The target is a bacterial PIN domain-containing protein.

Target sequence: MPGITFDAGGLIAVDRHERRITVLLARASETRARVTIPASVLAQAIRKPERQVRLARLIRQPTTDVIDLDRVDATHVGRLLAVSGTADIVDAHVVVCARRAHQRVVTSDPDDLLRLDPSLEVLVV

Starting nanobody, numbered sequentially along its chain: DVQLVESGGGLVQPGGSLRLSCAYSGSTSNIKFMDWYRQAPGKERELVAGIGIGDGNYADSTNYADSVKGRFTISRDSAKNTVYLQMNSLKPEDTAVYYCNAFALVGIDLYDYWGQGTQVTVSS

Folding the sequences together gives this model.
């Protein structure tokens, strides 16, 4: 079963215990859906990790994959930015991870992601 | 699939009251929240009030935009599959098209269903 990829807005919603993301995560846990978090997204969402207990719990789940921005993905990100004429490395990393995993992106603001890839499937929270 | 039918909009004087209704039908067992949004000309659609549906942890829990707290009340009649927005002490800035929204979760898929909207005009 395909899972979900988070962007920073999605993780911030988790941190804030927002109602839409809370019901989504409960369902993802029940169905053991895979969760993908690009490590670059963590840099945007984490500030005081000792107080962000909901993010810490999500990251530790055995069904959560945290994906580094390694040399291969950095190349894919760079090519995507060049083709799209944009500069947001983290959004591009989200798109690269979601494409590879065949996952929908959980986001609070899909516009920038859809500029990078108009065919991207999104779950707006 | 979920169908939403709004009613109750109209023209009212400042200080007056209206009650909006939203009847929902179809595949309703997956609905988690029923919300009212509004959109004034030239403005973004904004959440006005929401209510939790079903028998889970969020059942009947309500939330309101700050601009309407104390004046608007959201409620539901589960026997009639209908959500209401009681709008009291109406002001000209409440003028907008009001939309009913159903938020549903099927597996890990999110669905938003929207009604056609109903016009509320507050004018002397």
């Amino acid at each position: 079963m395909p899972g979900i990829t988070f962007d920073a807005g999605g993780l911030i919603a988790v941190d804030r215990h927002e109602r839409r993301i809370t019901v989504l995560l409960a369902r993802a846990s029940e169905t053991r859906a895979r969760v993908t978090i690009p490590a670059s997204v963590l840099a945007q969402a984490i500030r005081k990790p000792e107080r962000q207990v909901r993010l810490a719990r999500l990251i530790r789940q055995p069904t959560t994959d945290v994906i580094d921005l390694d040399r291969v993905d950095a190349t894919h990100v760079g090519r995507l930015l060049a083709v799209s004429g944009t500069a947001d490395i983290v959004d591009a990393h989200v798109v690269v991870c979601a494409r590879r995993a065949h996952q929908r992106v959980v986001t609070s603001d899909p516009d920038d992601l859809l500029r990078l890839d108009p065919s991207l499937e999104v779950l707006v929270v | 699939d979920v169908q939403l039918v709004e009613s109750g909009g109209g023209l009212v004087q400042p200080g007056g009251s209206l009650r909006l209704s939203c009847a929902y039908s179809g595949s309703t067992s997956n609905i988690k929240f029923m919300d009212w949004y509004r959109q004034a000309p030239g403005k973004e659609r904004e959440l006005v009030a929401g209510i939790g549906i079903g028998d889970g942890n969020y059942a009947d829990s309500t939330n309101y935009a700050d601009s309407v707290k104390g004046r608007f009340t959201i409620s539901r009649d589960s026997a009639k599959n209908t959500v209401y927005l009681q709008m009291n002490s109406l002001k000209p800035e409440d003028t907008a098209v009001y939309y009913c929204n159903a938020f549903a979760l099927v597996g890990i898929d999110l669905y938003d269903y929207w009604g056609q909207g109903t016009q509320v005009t507050v004018s002397s």

All structures and binding effects here are computed predictions, not measurements.

## Mutant 1: Tyr58 and Asp112

Q: Do phenylalanine in place of the binder's Tyr58 and asparagine in place of its Asp112 undermine what it already does well?

A: No, they are predicted to build on it, and this becomes the parent sequence. In CDR2, Phe58 keeps tyrosine's contacts with target Thr22 and Val23 and adds Arg19. In CDR3, Asn112 trades a salt bridge with target Arg20 for a hydrogen bond, while binder Asp35 picks up a salt bridge to that arginine. Binder Gly107 loses its backbone bond to target Arg27. Either mutation could be responsible for the gain.

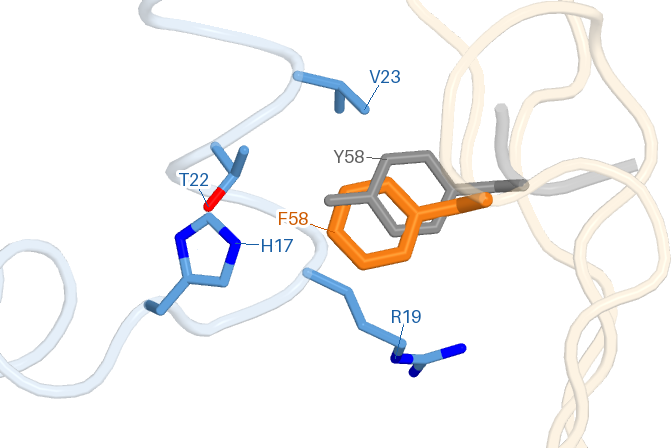
Phenylalanine (orange) in place of Tyr58 (gray), with target His17, Arg19, Thr22 and Val23 (blue). In every panel, a dashed line is a polar contact in that particular model; the description keeps to bonds found in a majority of the models.

## Mutant 2: Lys32 and Phe33

Q: Which way does affinity shift with threonine in place of Lys32 and histidine in place of Phe33?

A: Sharply downward, the prediction says. In CDR1, Lys32 sits near the like-charged target Arg27, and Phe33 rests against target Arg19, Arg20 and Val23. The mutant has no reliable pose, but losing that hydrophobic ring may outweigh any relief from repulsion.

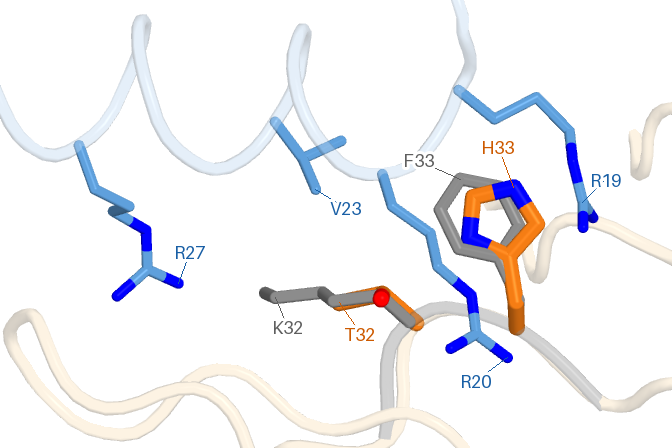
Thr32 and His33, overlaid on the parent's pose beside target Arg19, Arg20, Val23 and Arg27.

## Mutant 3: Phe33 and Leu105

Q: What do serine in place of Phe33 and tyrosine in place of Leu105 do to affinity?

A: They are predicted to reduce it. Phe33 and CDR3's Leu105 both cover target Val23 in the parent. The mutant docks differently, with Ser33 hydrogen-bonding to target Arg51 and Tyr105 meeting target Ile12, Asp15 and Arg16. These contacts apparently fail to replace the original hydrophobic fit.

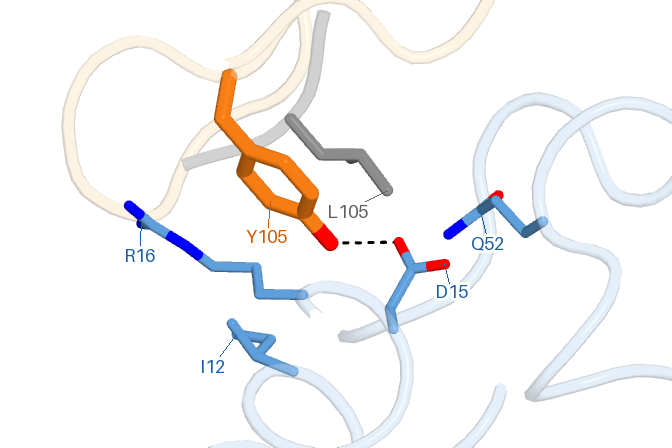
Tyrosine in place of Leu105 in the new pose, with target Ile12, Asp15, Arg16 and Gln52.

## Mutant 4: Lys32 and Phe103

Q: With tryptophan in place of both Lys32 and Phe103, how well does the nanobody bind?

A: Far less well, by prediction. CDR3's Phe103 normally lies against target Arg20, with Lys32 near target Arg27. The bulkier rings may not fit, though the mutant cannot be placed firmly enough to tell.

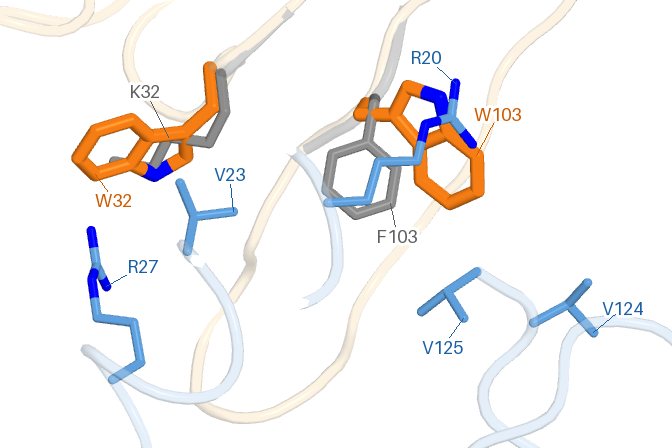
Trp32 and Trp103, overlaid on the parent's pose near target Arg20, Val23 and Arg27.

## Mutant 5: Gly50 and Asp109

Q: How does a mutant with aspartate in place of Gly50 and tyrosine in place of Asp109 stack up against the parent sequence?

A: Far behind in predicted binding. CDR2's Gly50 only grazes target Arg19, while CDR3's Asp109 forms a salt bridge with target Arg104. No dependable pose emerges, but tyrosine cannot keep that charge pair, and aspartate may crowd the space glycine leaves.

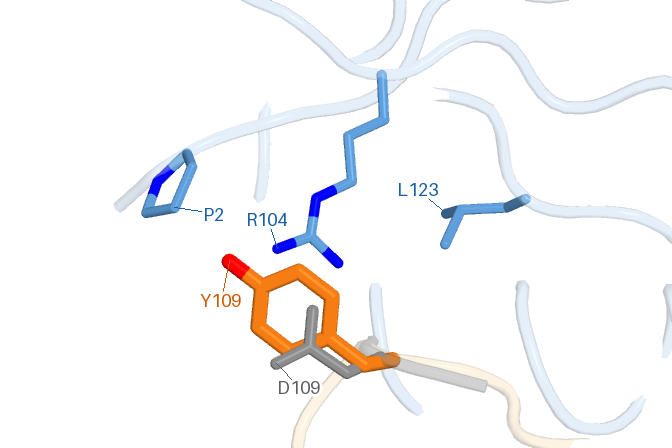
Tyrosine in place of Asp109, overlaid on the parent's pose with target Pro2, Arg104 and Leu123.

## Mutant 6: Phe33 and Phe58

Q: Do glutamate in place of Phe33 and histidine in place of Phe58 weaken binding?

A: Yes, predicted binding falls steeply. Both parent rings lie against target Arg19 and Val23, and the mutant's placement is uncertain. An acid might seem a natural partner for an arginine-rich helix, but this stretch may need nonpolar cover more.

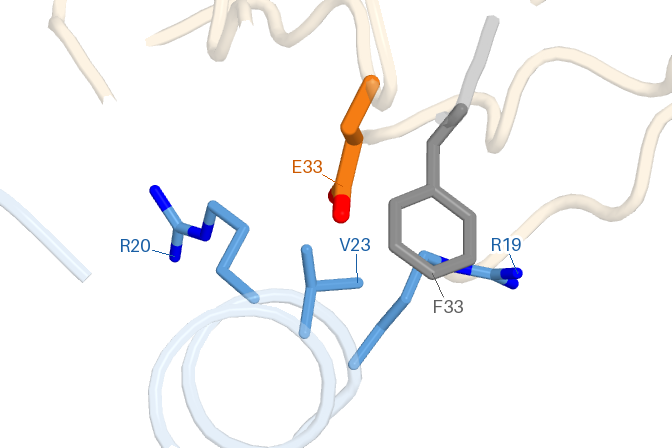
Glutamate in place of Phe33, with target Arg19, Arg20 and Val23.

## Mutant 7: Ile108 and Leu110

Q: Do leucine in place of Ile108 and phenylalanine in place of Leu110 undermine the parent's strengths?

A: No, they greatly improve predicted binding, and both are carried forward. In CDR3, Leu108 keeps isoleucine's contacts with target Gly3, Leu24, Arg27 and Ala28 and adds Met1. Phe110 retains target Leu123 and Val124 and also reaches Arg20, Leu24 and Val125. Binder Gly107 regains its bond to target Arg27, although binder Phe33, Asp35 and Asn101 let go of target Arg20. A ring spanning the target's helix and terminal strand is a plausible explanation, but neither mutation is tested alone.

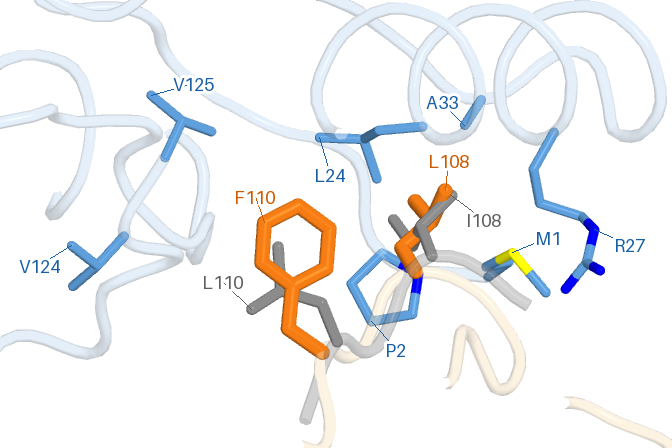
Leu108 and Phe110, with target residues including Met1, Leu24, Arg27, Val124 and Val125.

## Mutant 8: Phe33 and Phe58

Q: In which direction do tyrosines in place of Phe33 and Phe58 move affinity?

A: Downward, with a large predicted drop. Tyr33 still touches target Arg19 and Val23, while Tyr58 exchanges target Arg19 for Ala26. Binder Asn63, Gly107 and Asn112 lose their hydrogen bonds to target Arg19, Arg27 and Arg20, respectively. The added hydroxyls may disturb how the whole interface seats.

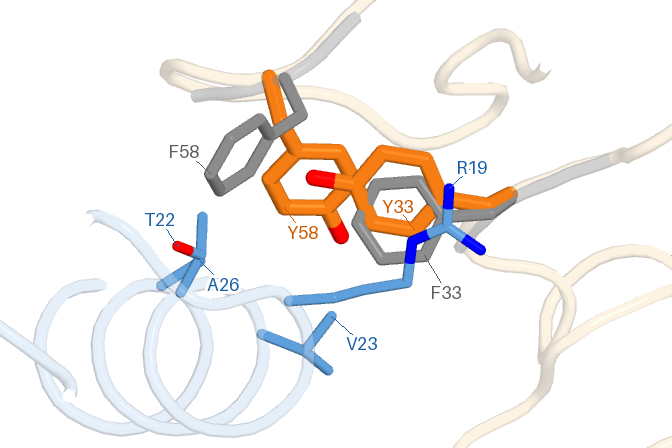
Tyr33 and Tyr58 in the new pose, with target Arg19, Thr22, Val23 and Ala26.

## Mutant 9: Asn57 and Gly107

Q: A basic question: what do glutamate in place of Asn57 and methionine in place of Gly107 do to affinity?

A: They raise predicted affinity, giving a new parent sequence. CDR2's Asn57 has no stable partner, whereas the longer Glu57 hydrogen-bonds to target His17. In CDR3, Met107 preserves glycine's backbone bond to target Arg27, and neighboring Leu108 gains one to target Arg104. Both new bonds may contribute.

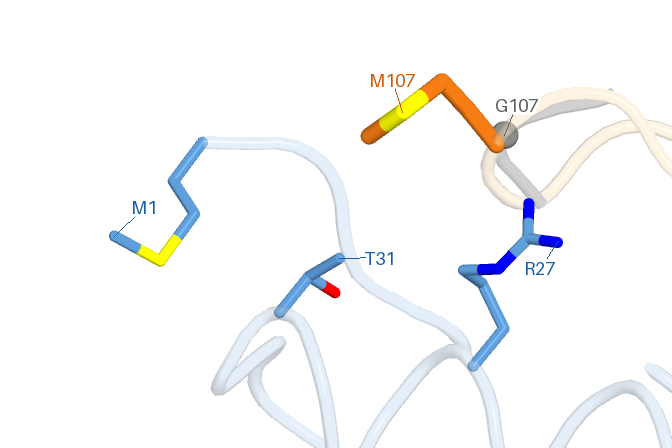
Methionine in place of Gly107, with target Met1, Arg27 and Thr31.

## Mutant 10: Asp35 and Glu57

Q: How well does the nanobody bind with arginine in place of Asp35 and threonine in place of Glu57?

A: It is expected to bind much less well. CDR1's Asp35 forms a salt bridge with target Arg19, so reversing its charge probably creates repulsion. Threonine may also be too short to keep Glu57's bond to target His17. There is no trustworthy pose to confirm either idea.

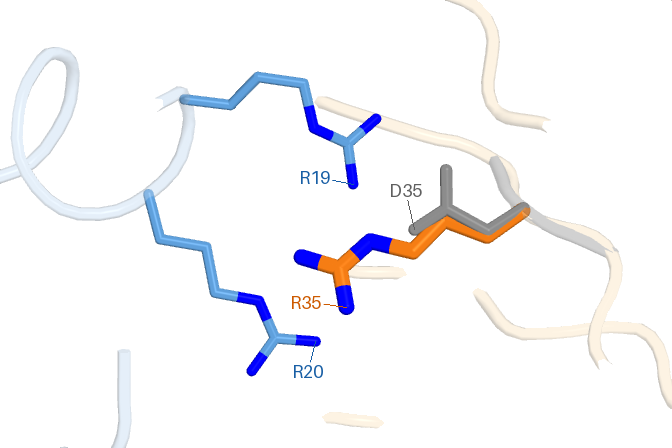
Arginine in place of Asp35, overlaid on the parent's pose with target Arg19 and Arg20.

## Mutant 11: Leu108 and Phe110

Q: With arginine in place of Leu108 and histidine in place of Phe110, where does the mutant stand against its parent?

A: A long way behind on computed binding. Arg108 gives up leucine's seat on target Leu24, Arg27 and Ala28 and merely brushes Pro2 and Arg104. His110 holds none of phenylalanine's contacts. Polar side chains seem poorly suited to this largely hydrophobic patch flanked by arginines.

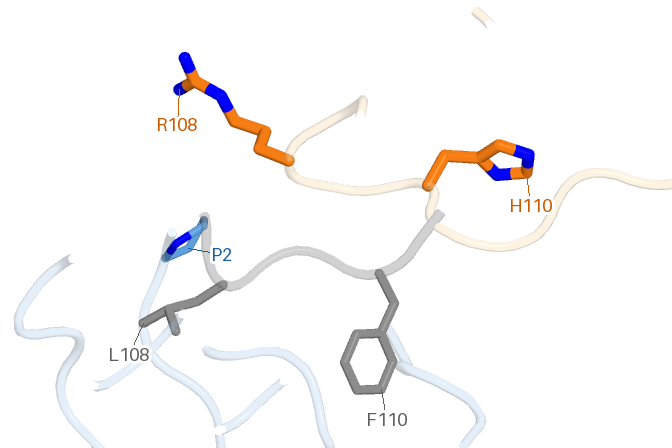
Arg108 and His110 in the new pose, with target Pro2.

## Mutant 12: Gly50 and Glu57

Q: Is binding weakened by serine in place of Gly50 and threonine in place of Glu57?

A: Yes, the predicted loss is large. Ser50 turns glycine's glancing contact with target Arg19 into a hydrogen bond, but the binder's framework residue Asn63 loses its own bond to that arginine. Thr57 also drops the bond to target His17. The new bond apparently does not cover these costs.

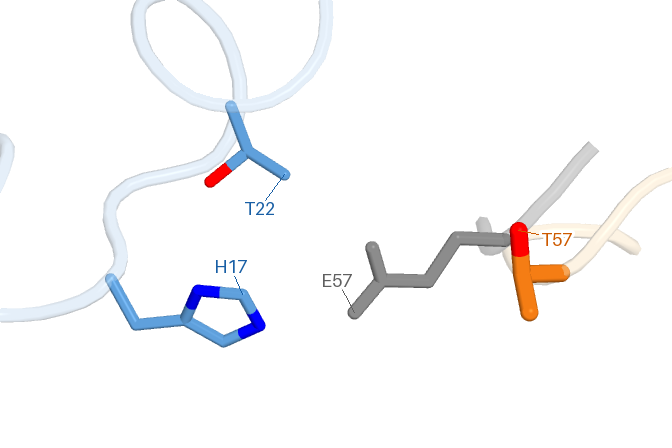
Threonine in place of Glu57, with target His17 and Thr22.

## Mutant 13: Glu57 and Asp109

Q: Do aspartate in place of Glu57 and glutamate in place of Asp109 undermine the parent's binding?

A: Yes, severely, according to the prediction. Glu109 maintains the salt bridge with target Arg104, but the shorter Asp57 no longer holds target His17. Binder Asn63 and Met107 also lose their hydrogen bonds to the target. Since both mutations preserve charge, side-chain length appears to matter.

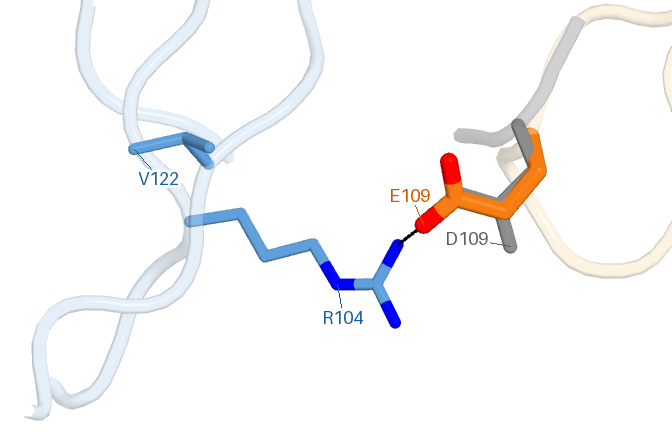
Glutamate in place of Asp109 in the new pose, with target Arg104 and Val122.

## Mutant 14: Leu105 and Phe110

Q: Does affinity go up or down with aspartate in place of Leu105 and tryptophan in place of Phe110?

A: Predicted affinity goes far down. Asp105 gains a salt bridge with target Arg27 but abandons leucine's packing on Val23 and Leu24. Trp110 lies on those helix residues and makes a backbone bond to target Arg104, leaving target Leu123 through Val125. The polar gains seem a poor exchange for the lost packing.

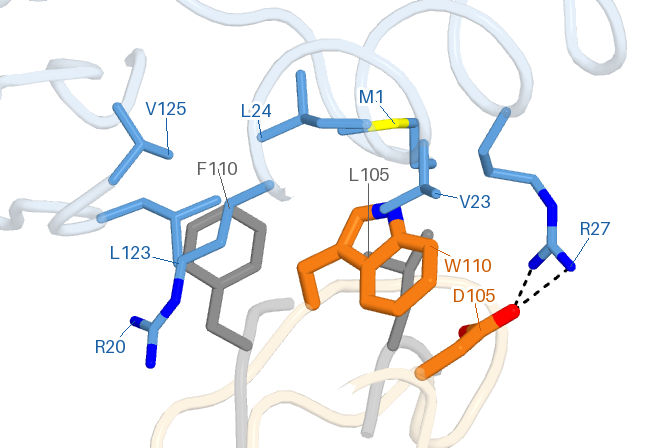
Asp105 and Trp110, with target residues including Val23, Leu24, Arg27 and Leu123.

## Mutant 15: Leu105 and Leu108

Q: What happens to affinity with threonine in place of Leu105 and histidine in place of Leu108?

A: It is predicted to drop sharply. Both leucines lie against target Leu24 and Arg27 in the parent. Thr105 makes no lasting contact, and His108 offers only a hydrogen bond to target Arg27. The pose shifts, perhaps for want of hydrophobic anchors, bringing binder Glu44 near the like-charged target Asp109.

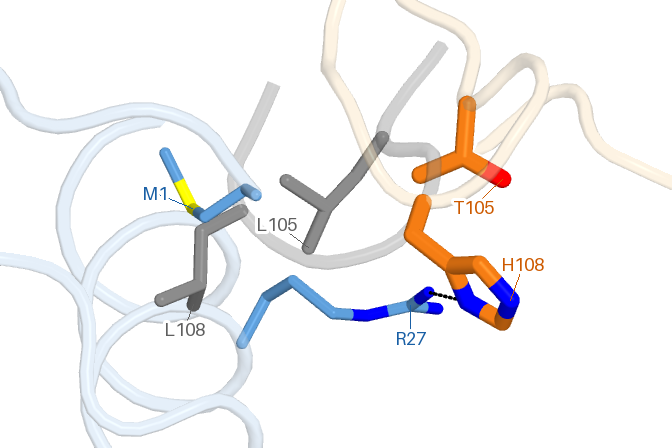
Thr105 and His108 in the new pose, with target Met1 and Arg27.

## Mutant 16: Glu57 and Leu108

Q: How well does a version with asparagine in place of Glu57 and valine in place of Leu108 bind?

A: Much less well, as modelled. Asn57 loses target His17, and Val108 only skims target Met1, Pro2 and Arg27. The pose shifts, and binder Leu105 comes off target Val23 and Leu24. Valine is hydrophobic but may lack leucine's reach.

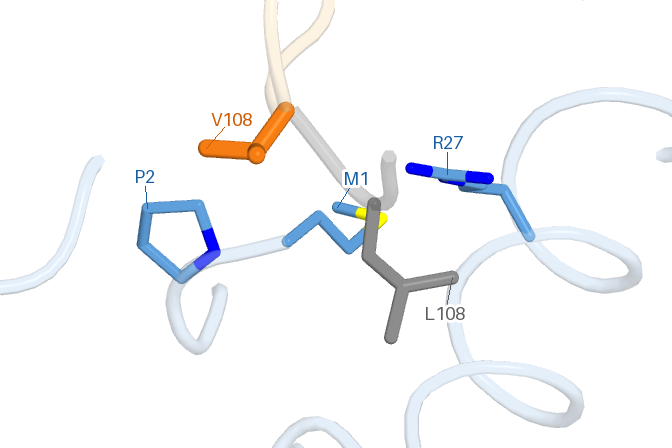
Valine in place of Leu108 in the new pose, with target Met1, Pro2 and Arg27.

## Mutant 17: Glu57 and Phe58

Q: How do asparagine in place of Glu57 and tyrosine in place of Phe58 compare with the parent sequence?

A: They fall behind in predicted binding. Tyr58 takes over the hydrogen bond to target His17 from position 57 and still touches target Thr22, but loses Arg19 and Val23. Binder Leu108 also loses its backbone bond to target Arg104. Reaching the histidine this way seems to cost useful packing.

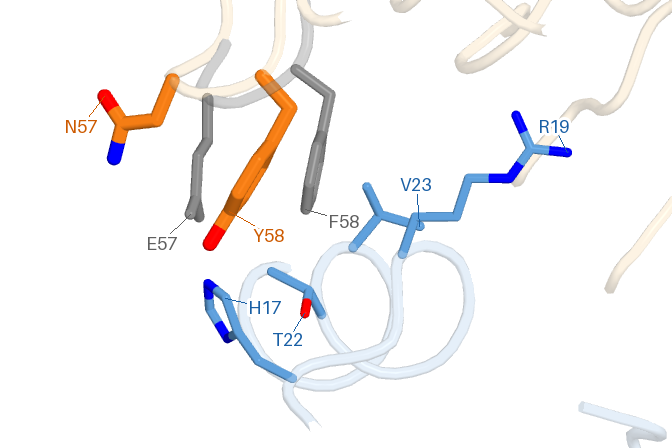
Asn57 and Tyr58, with target His17, Arg19, Thr22 and Val23.

## Mutant 18: Leu105 and Phe110

Q: Do tryptophan in place of Leu105 and valine in place of Phe110 weaken binding?

A: Yes, predicted binding is much weaker. Trp105 touches the same target residues as leucine, but Val110 keeps only target Leu123 from phenylalanine's broad footprint. Binder Leu108 also loses target Leu24 and Arg104. Extra bulk at 105 does not appear to make up for less at 110.

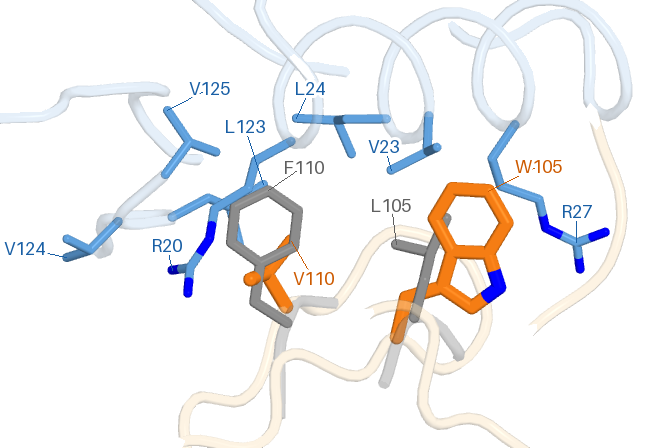
Trp105 and Val110, with target residues including Val23, Leu24, Arg27 and Leu123.

## What this target wants

The best design is mutant 9, predicted to bind far better than the start. It carries the mutations Glu57, Phe58, Met107, Leu108, Phe110 and Asn112.

Final sequence: DVQLVESGGGLVQPGGSLRLSCAYSGSTSNIKFMDWYRQAPGKERELVAGIGIGDGEFADSTNYADSVKGRFTISRDSAKNTVYLQMNSLKPEDTAVYYCNAFALVMLDFYNYWGQGTQVTVSS

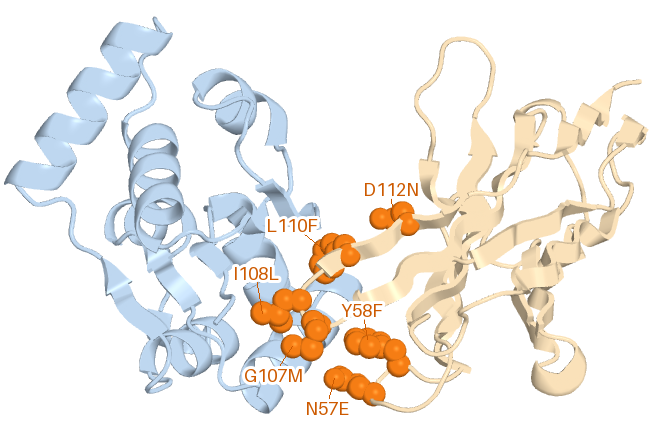
The final complex, with the target pale blue, the binder pale orange and side chains that differ from the start as orange spheres.

The predictions favor hydrophobic cover along the target's arginine-rich helix. That means phenylalanines at binder positions 33 and 58 around target Arg19 and Val23, leucines at 105 and 108 around target Leu24 and Arg27, and phenylalanine at 110 reaching from the helix to the target's C-terminal residues.

Around this core, they favor polar partners of suitable charge and length. Binder Asp35 and Asn63 meet target Arg19, Asn112 meets target Arg20, Asp109 pairs with target Arg104, and Glu57 reaches target His17, which the shorter residues tried there do not. The binder's backbone at 107 and 108 adds bonds to target Arg27 and Arg104.

Because the mutations come in pairs, these individual preferences remain inferences. Taken together, the predictions argue against making the core polar, shrinking positions 108 or 110, enlarging Gly50, reversing the charge at 35, or trading hydrophobic packing for a new hydrogen bond or salt bridge.